The target is a DUF6508 domain-containing protein from Bacillota.

Target sequence: MLEDLGDLKGNYADYMTTEPINCNEELQRVANADYELFTTLLTAILRENHFSNGSFEHRQRAGQVDEILKRMVAELNK

Starting minibinder: SNRLMRIARKFLRRLRRAGKNKREQARVIRDLILDGEDELEREIAEDEADPNMPESVKRSRAAAQLDKLESLRAILRENPVLINPALLPAAQ

In silico complex, binder last:
């Protein structure tokens, strides 16, 4: 199952700051993230969805994916 | 939904391939926004065609979907580098 996510960053867990991984807390890092962290955080919420069905859609509806998008656009303009 | 997950996985793959190339990052982000707009429009049409969804639920869902659609359109409108990536520095 996890191997079917071959487009995901395989070592993303090494970059997390919570144990066990808490995506709610990790997503607070979006405000100051660089490009590498954005890809890591996106990987984390996609992996979360494998273990908690529907969680990615819940975060999208809550605006958390949109916040990542807006931050990435802001980084392009720098 | 399976469509949302496929869009997100495609985006992440392309974003990682773009690396530090800002023009490619801009193209990938633009394409994600356009895919997101298409998905929202499809969802509105599917809801409208659903004979089993109460009319009040259709209206509430459509209002939220239209708000998100306008938000995506605003990002494109406010960030010309997404439409014309040549405005960004060439790849280093």
């Amino acid at each position: 199952m996890l191997e079917d996510l071959g487009d995901l960053k395989g070592n993303y867990a090494d970059y997390m700051t919570t144990e066990p991984i808490n995506c709610n807390e990790e997503l607070q890092r979006v405000a100051n993230a660089d490009y590498e962290l954005f890809t890591t955080l996106l990987t984390a919420i996609l992996r979360e969805n494998h273990f908690s069905n529907g969680s990615f859609e819940h975060r999208q509806r809550a605006g958390q994916v949109d916040e990542i998008l807006k931050r990435m656009v802001a980084e392009l303009n720098k | 939904s399976n469509r949302l997950m496929r869009i997100a996985r495609k985006f992440l793959r392309r974003l990682r391939r773009a690396g530090k190339n800002k023009r490619e990052q801009a193209r990938v982000i633009r394409d994600l926004i356009l895919d997101g707009e298409d998905e929202l429009e499809r969802e509105i049409a599917e809801d409208e065609a659903d004979p089993n969804m109460p009319e009040s639920v259709k209206r509430s869902r459509a209002a939220a979907q239209l708000d998100k659609l306008e938000s995506l359109r605003a990002i494109l409108r406010e960030n010309p580098v997404l439409i014309n990536p040549a405005l960004l520095p060439a790849a280093q």

All structures here are computer models, and every effect on binding is predicted from them rather than measured.

The first variant changes the binder by F11->H/L15->A and is expected to bind more weakly than the starting design, which remains the reference. On the binder's first helix, F11 rests against target L42 and M72, while L15 lies on target Y35, T39 and M72 and makes a backbone hydrogen bond to Y35. The polar histidine finds no stable partner and the short alanine only grazes the target, so this largely nonpolar patch probably loses its cover.

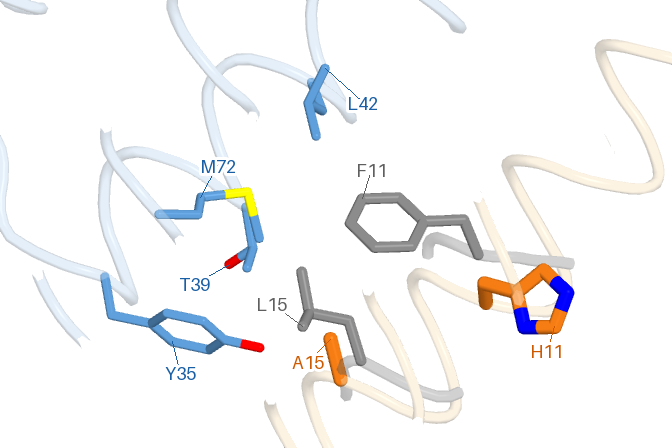
L15->A and F11->H near target Y35, T39, L42 and M72, with old side chains gray, new ones orange and target residues blue. In every panel, a dashed line is a polar contact in that particular model; the discussion ignores those that don't recur across predictions.

With K22->E/Q25->D in the second helix, the expected result is a much weaker binder. E22 still touches target L76 but lacks the lysine's hydrogen bond to the backbone of target K78. D25 replaces packing against target Y35 with a hydrogen bond to it. Acids may be poorly suited to these greasy neighbors, and the binder's first helix also loses contact with target L42, F56 and E57.

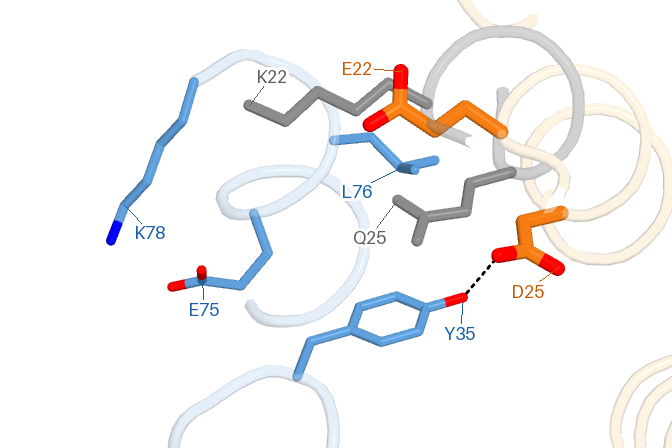
K22->E and Q25->D beside target Y35, E75, L76 and K78.

R16->A/A18->L, in the first helix, is expected to weaken binding. The binder's R16 hydrogen-bonds to the backbone of target D7 and L8 and lies along target K9 and T39, none of which alanine holds. L18 only brushes target Y35, as A18 does, so its extra bulk seems to offer nothing in return.

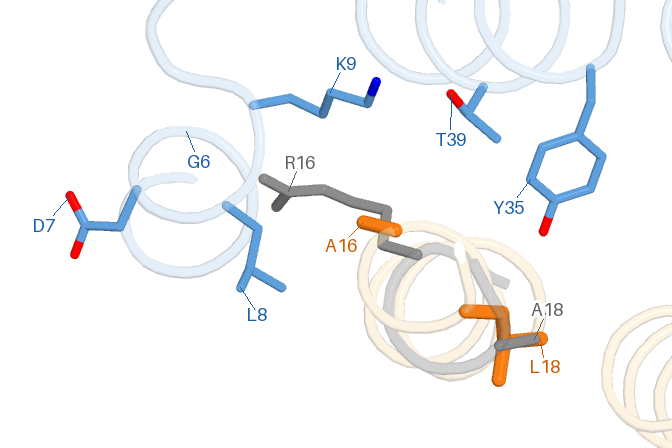
R16->A and A18->L with target G6, D7, L8, K9, Y35 and T39.

A weaker binder is also expected from R16->S/I29->A. Serine can form hydrogen bonds, but it appears too short to reach the arginine's partners and merely skims target Y35. In the second helix, A29 keeps the isoleucine's contact with target M72. Both variants lacking R16 fall behind, which suggests that its reach matters, although neither changes it alone.

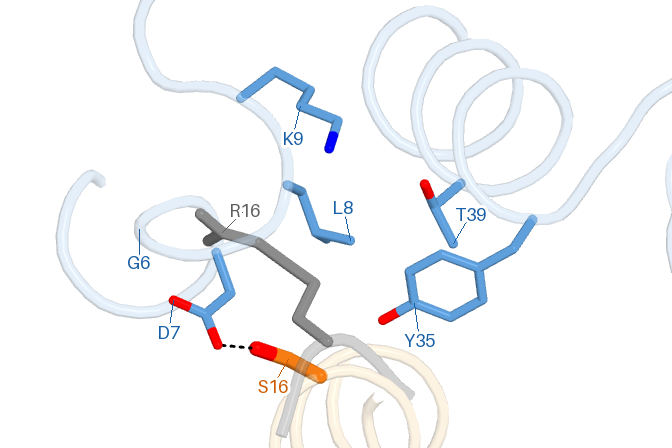
R16->S with target G6, D7, L8, K9, Y35 and T39.

L12->F/L82->Q is expected to be a far weaker binder, and it cannot be placed reliably on the target. In the reference, L12 of the first helix nestles among target L8, T39, L42 and T43, and L82, in the binder's tail loop, covers target V73. A ring may crowd the first site, or an amide may suit the second poorly, but there are no dependable new contacts to settle the question.

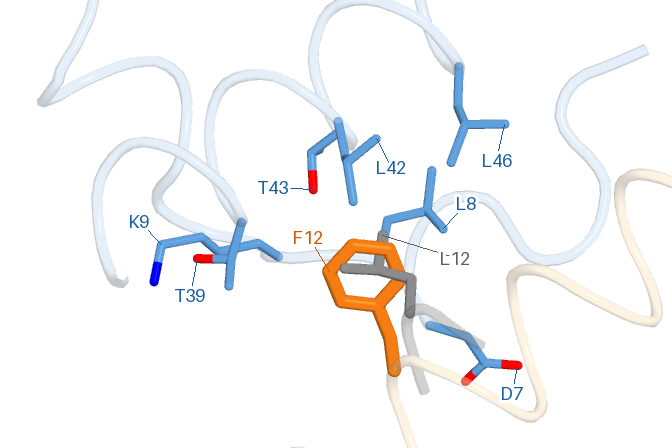
L12->F among target D7, L8, K9, T39, L42, T43 and L46.

Expected binding also drops sharply for I33->E/L82->M, again without a trustworthy bound arrangement. I33, in the binder's second helix, touches target L69, so glutamate would bring a charge to a nonpolar contact. Methionine preserves the greasy character of position 82 but alters its shape. Either change could be responsible.

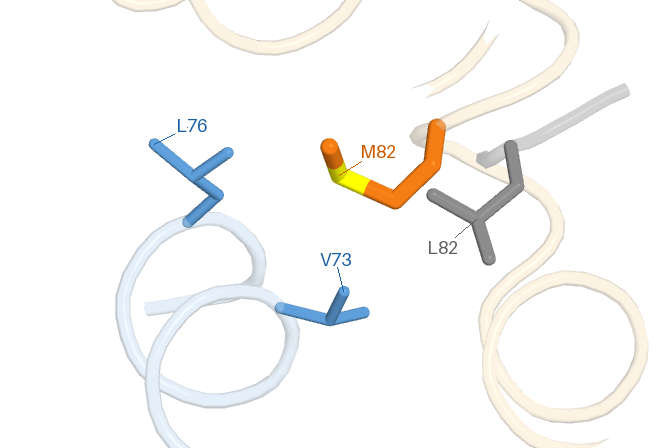
L82->M next to target V73 and L76.

The variant A8->S/L12->E is expected to bind much more weakly, and its position on the target is uncertain. The binder's A8 sits against target F56, so both changes add polarity to the hydrophobic face of the first helix. Burying a carboxylate between target L8 and L42 is a plausible cost, though the serine may contribute.

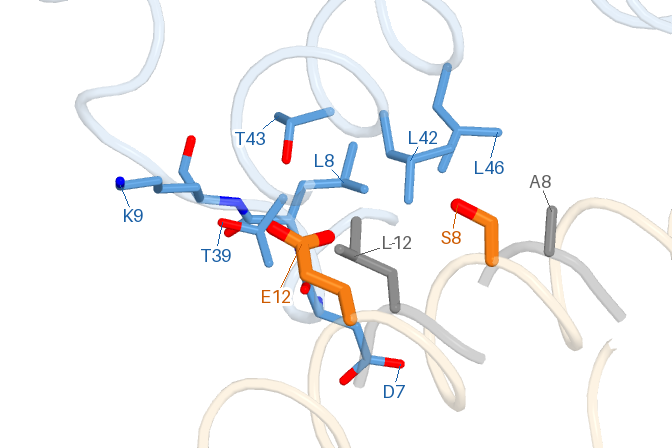
L12->E and A8->S laid onto the reference pose, with target D7, L8, K9, T39, L42, T43 and L46.

L4->M/K68->Q leaves expected binding about level, and the starting design is still the reference. In the first helix, L4 packs against target E57, whereas M4 only grazes target F56 and Q60. In the third, K68 forms a salt bridge with target D66 and a hydrogen bond to the backbone of target Q60, while Q68 leans on target R61. Binder S71 gains a hydrogen bond to target D66, perhaps offsetting the loss.

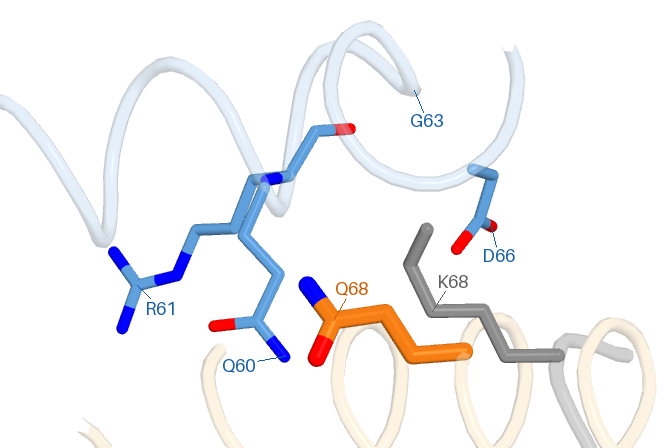
K68->Q near target Q60, R61, G63 and D66.

Little difference in binding is expected from K68->L/I75->R, both in the third helix. L68 trades the lysine's polar bonds for simple packing against target Q60 and D66. R75 keeps the isoleucine's contact with target K70 and takes over the salt bridge to D66. That target aspartate can apparently be served from more than one binder position.

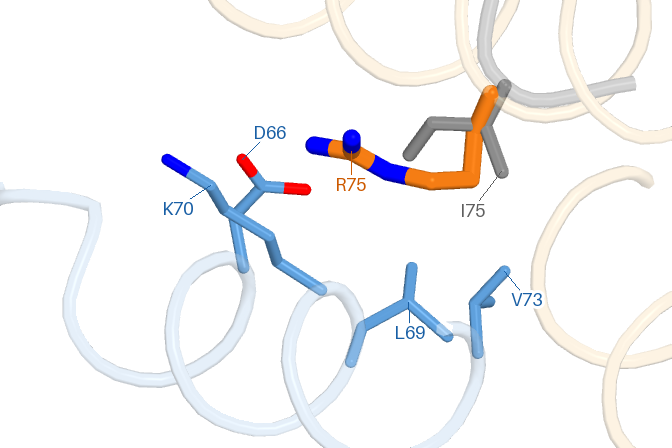
I75->R beside target D66, L69, K70 and V73.

V81->Q/L82->Q, in the tail loop, is expected to give a far weaker binder and yields no reliable complex. The binder's V81 has only a glancing contact with target N77, while L82 covers target V73. Every variant replacing L82 has now fared badly, even with methionine. The leucine's particular shape may matter, but another change accompanies it each time.

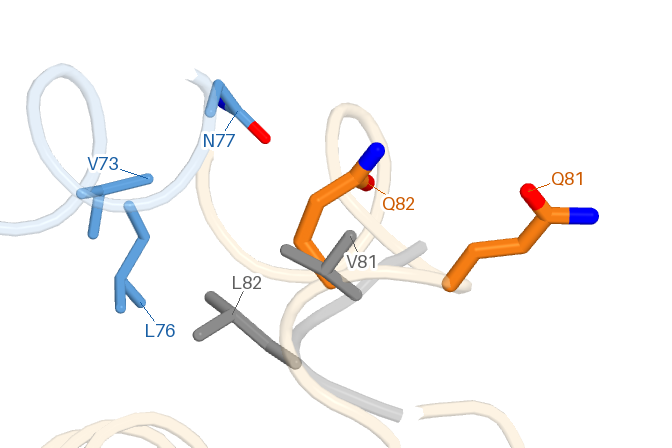
L82->Q and V81->Q laid onto the reference pose, with target V73, L76 and N77.

A8->F/Q25->M is expected to bind about as well as the reference. The binder's F8 extends the alanine's contact with target F56 to L46 and V65, and M25 reaches target L76 as well as Y35. There is evidently room for larger nonpolar side chains, but the contacts do not explain why they bring no advantage.

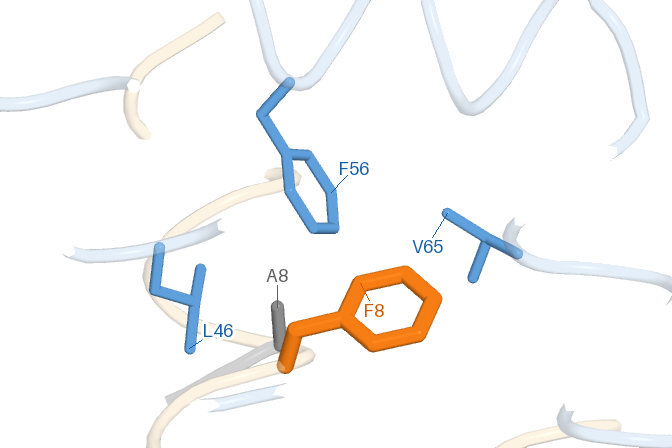
A8->F against target L46, F56 and V65.

L4->M/L32->F is expected to be a stronger binder and becomes the reference. M4 settles on target F56, in place of the leucine's contact with target E57. In the second helix, L32 hardly reaches target L69, whereas F32 presses on both V65 and L69. Binder F11 also gains target L69, and binder S71 hydrogen-bonds to target D66. Fuller cover of the hydrophobic surface is the likely reason. Since L4->M gave no gain alongside K68->Q, the ring may matter more, though it is never tested alone.

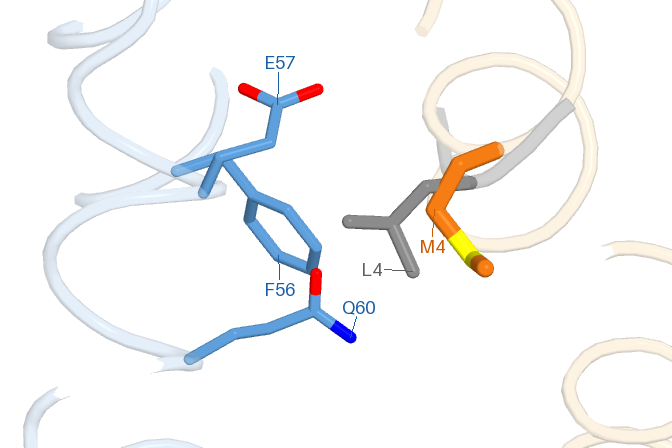
L4->M near target F56, E57 and Q60.

On this new reference, S1->N/V81->T is expected to bind much the same. At the binder's N terminus, asparagine loses the backbone hydrogen bond that S1 makes to target E57. In the tail, T81 adds a hydrogen bond to target N77, which valine only brushes. These peripheral bonds may cancel out or simply count for little.

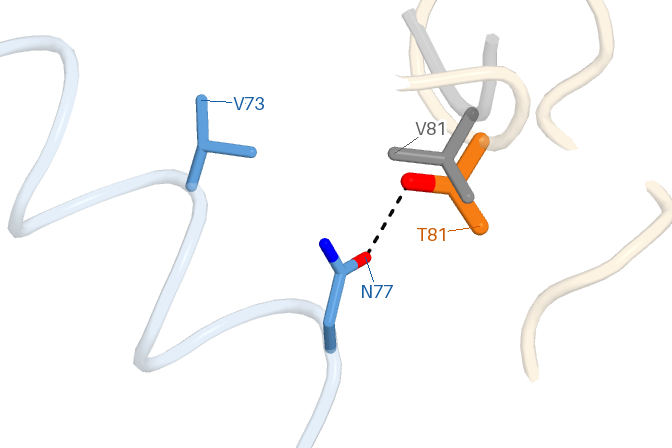
V81->T beside target V73 and N77.

Stronger binding is expected from L12->T/K68->Q, and both changes are carried forward into the reference. The binder's T12 keeps only target L8, giving up the leucine's contacts with T39, L42, T43 and L46, although binder R9 now packs against L46. K68 had been left barely reaching target Q60, and Q68 hydrogen-bonds to target D66. That bond may help, but the reduced packing at position 12 does not explain a gain. A small neutral residue may fit there more easily than the bulky or charged ones tried earlier.

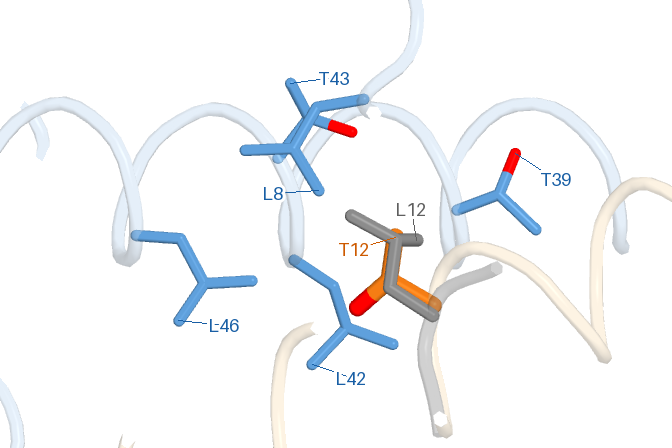
L12->T among target L8, T39, L42, T43 and L46.

R6->Q/F11->W is expected to be a weaker binder than this reference. The binder's R6 only skims target E3, so glutamine has little contact to lose. F11, however, lies against target L42, L69 and M72, and tryptophan holds none of them steadily. The larger ring probably fits poorly, and the binder also loses the contact of F32 with target V65 and the bond from Q68 to target D66.

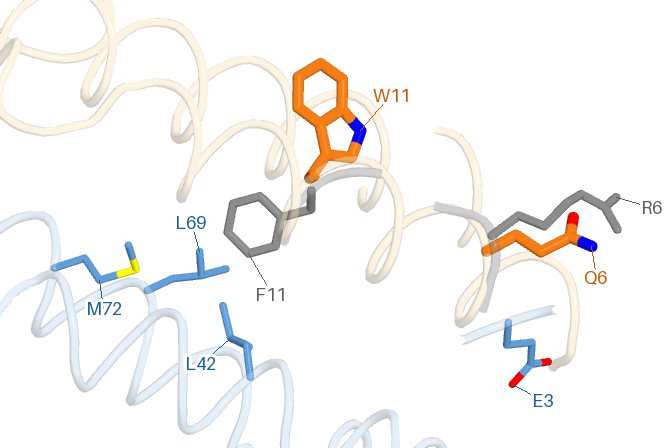
F11->W and R6->Q with target E3, L42, L69 and M72.

For K22->F/L88->I, expected binding is essentially unchanged. F22 and the tail's I88 both keep their predecessors' contact with target L76, although the lysine's hydrogen bonds to the backbone of target L76 and K78 disappear. Those bonds therefore seem dispensable, which suggests that the earlier acidic pair suffered more from its charge or from the change at binder position 25.

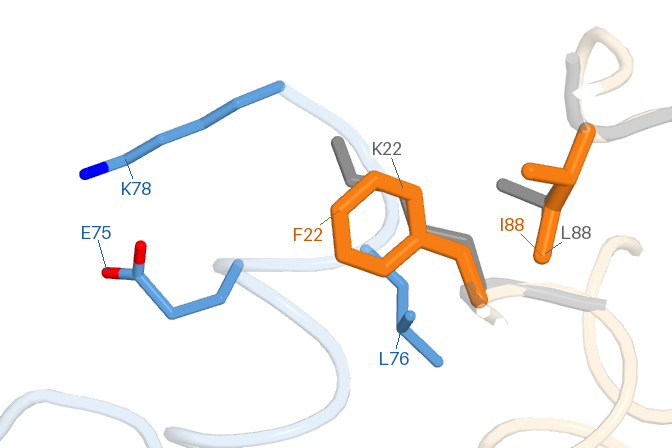
K22->F and L88->I around target E75, L76 and K78.

A much weaker binder is expected from F11->W/L15->F. The binder's W11 leaves the phenylalanine's site and only grazes target L46. F15 keeps target T39 and M72 and adds L42, but loses both the packing and the backbone hydrogen bond to Y35. The whole binder shifts, pulling its M5 away from target N49 and F56. Enlarging both neighbors probably overfills this part of the interface.

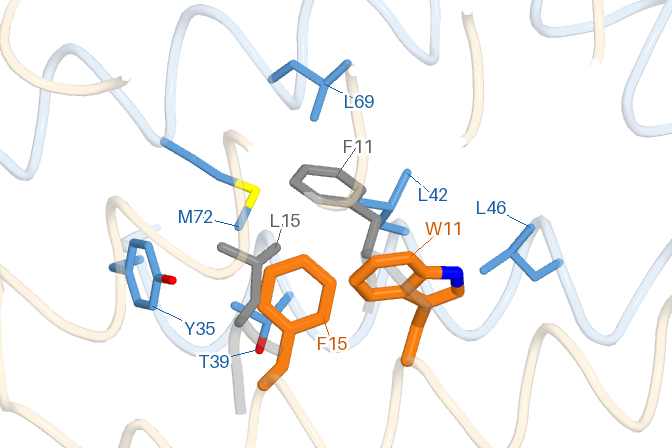
L15->F and F11->W with target Y35, T39, L42, L46, L69 and M72.

A64->E/N79->D is expected to bind on a par with the reference and is not kept. In the third helix, E64 forms a salt bridge with target R61, which alanine scarcely reaches. In the tail, D79 rests on target V73 just as asparagine does. The new charge pair may gain little because water competes for both partners.

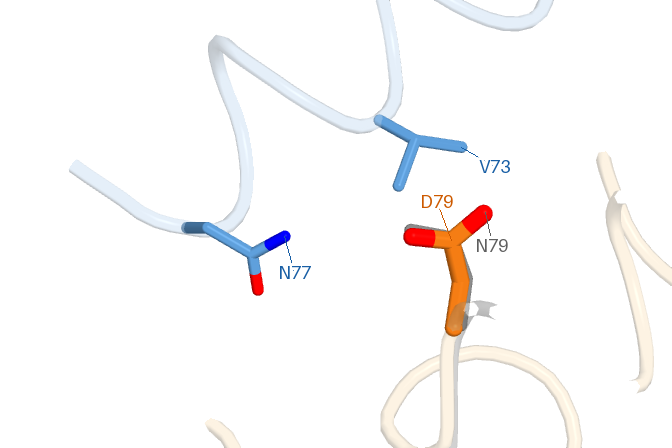
N79->D beside target V73 and N77.

The best design overall carries L4->M/L12->T/L32->F/K68->Q. It is expected to be a much stronger binder than the starting design, and its interface is modelled with confidence.

Final sequence: SNRMMRIARKFTRRLRRAGKNKREQARVIRDFILDGEDELEREIAEDEADPNMPESVKRSRAAAQLDQLESLRAILRENPVLINPALLPAAQ

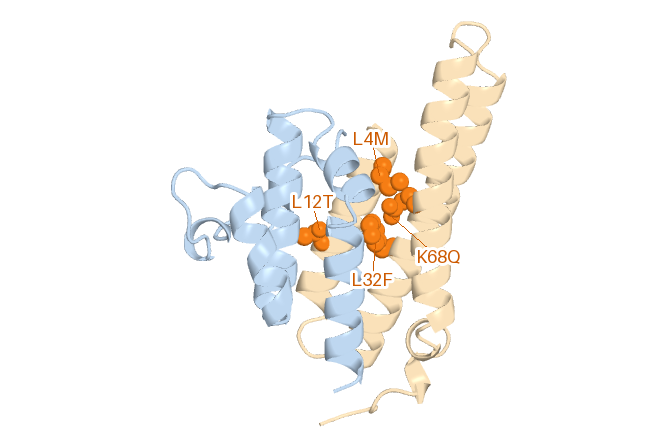
The final complex, with the target pale blue, the binder pale orange and side chains that differ from the start as orange spheres.

For this target, the predictions favor well-fitted nonpolar side chains across its hydrophobic surface. At the center, they prefer binder F11 against target L42, L69 and M72, and binder L15 against target Y35, T39 and M72. Binder F32 extends the cover to target V65 and L69, binder M4 to target F56, and binder L82 to target V73. Position 12 appears to suit a modest, uncharged residue such as threonine.

Around this core, the predictions favor a long hydrogen-bond donor at binder position 16 to reach the backbone of target D7, and neutral partners for target D66 in binder Q68 and S71. Binder positions 8, 22 and 25 tolerate larger nonpolar residues without a clear gain, and an added salt bridge to target R61 shows no benefit either. Since every change was tested in a pair, the warnings are inferences: avoid histidine or tryptophan at binder position 11, shrinking or enlarging L15, shortening R16, replacing L82, and placing acids at positions 12, 22, 25 or 33, next to the target's nonpolar residues.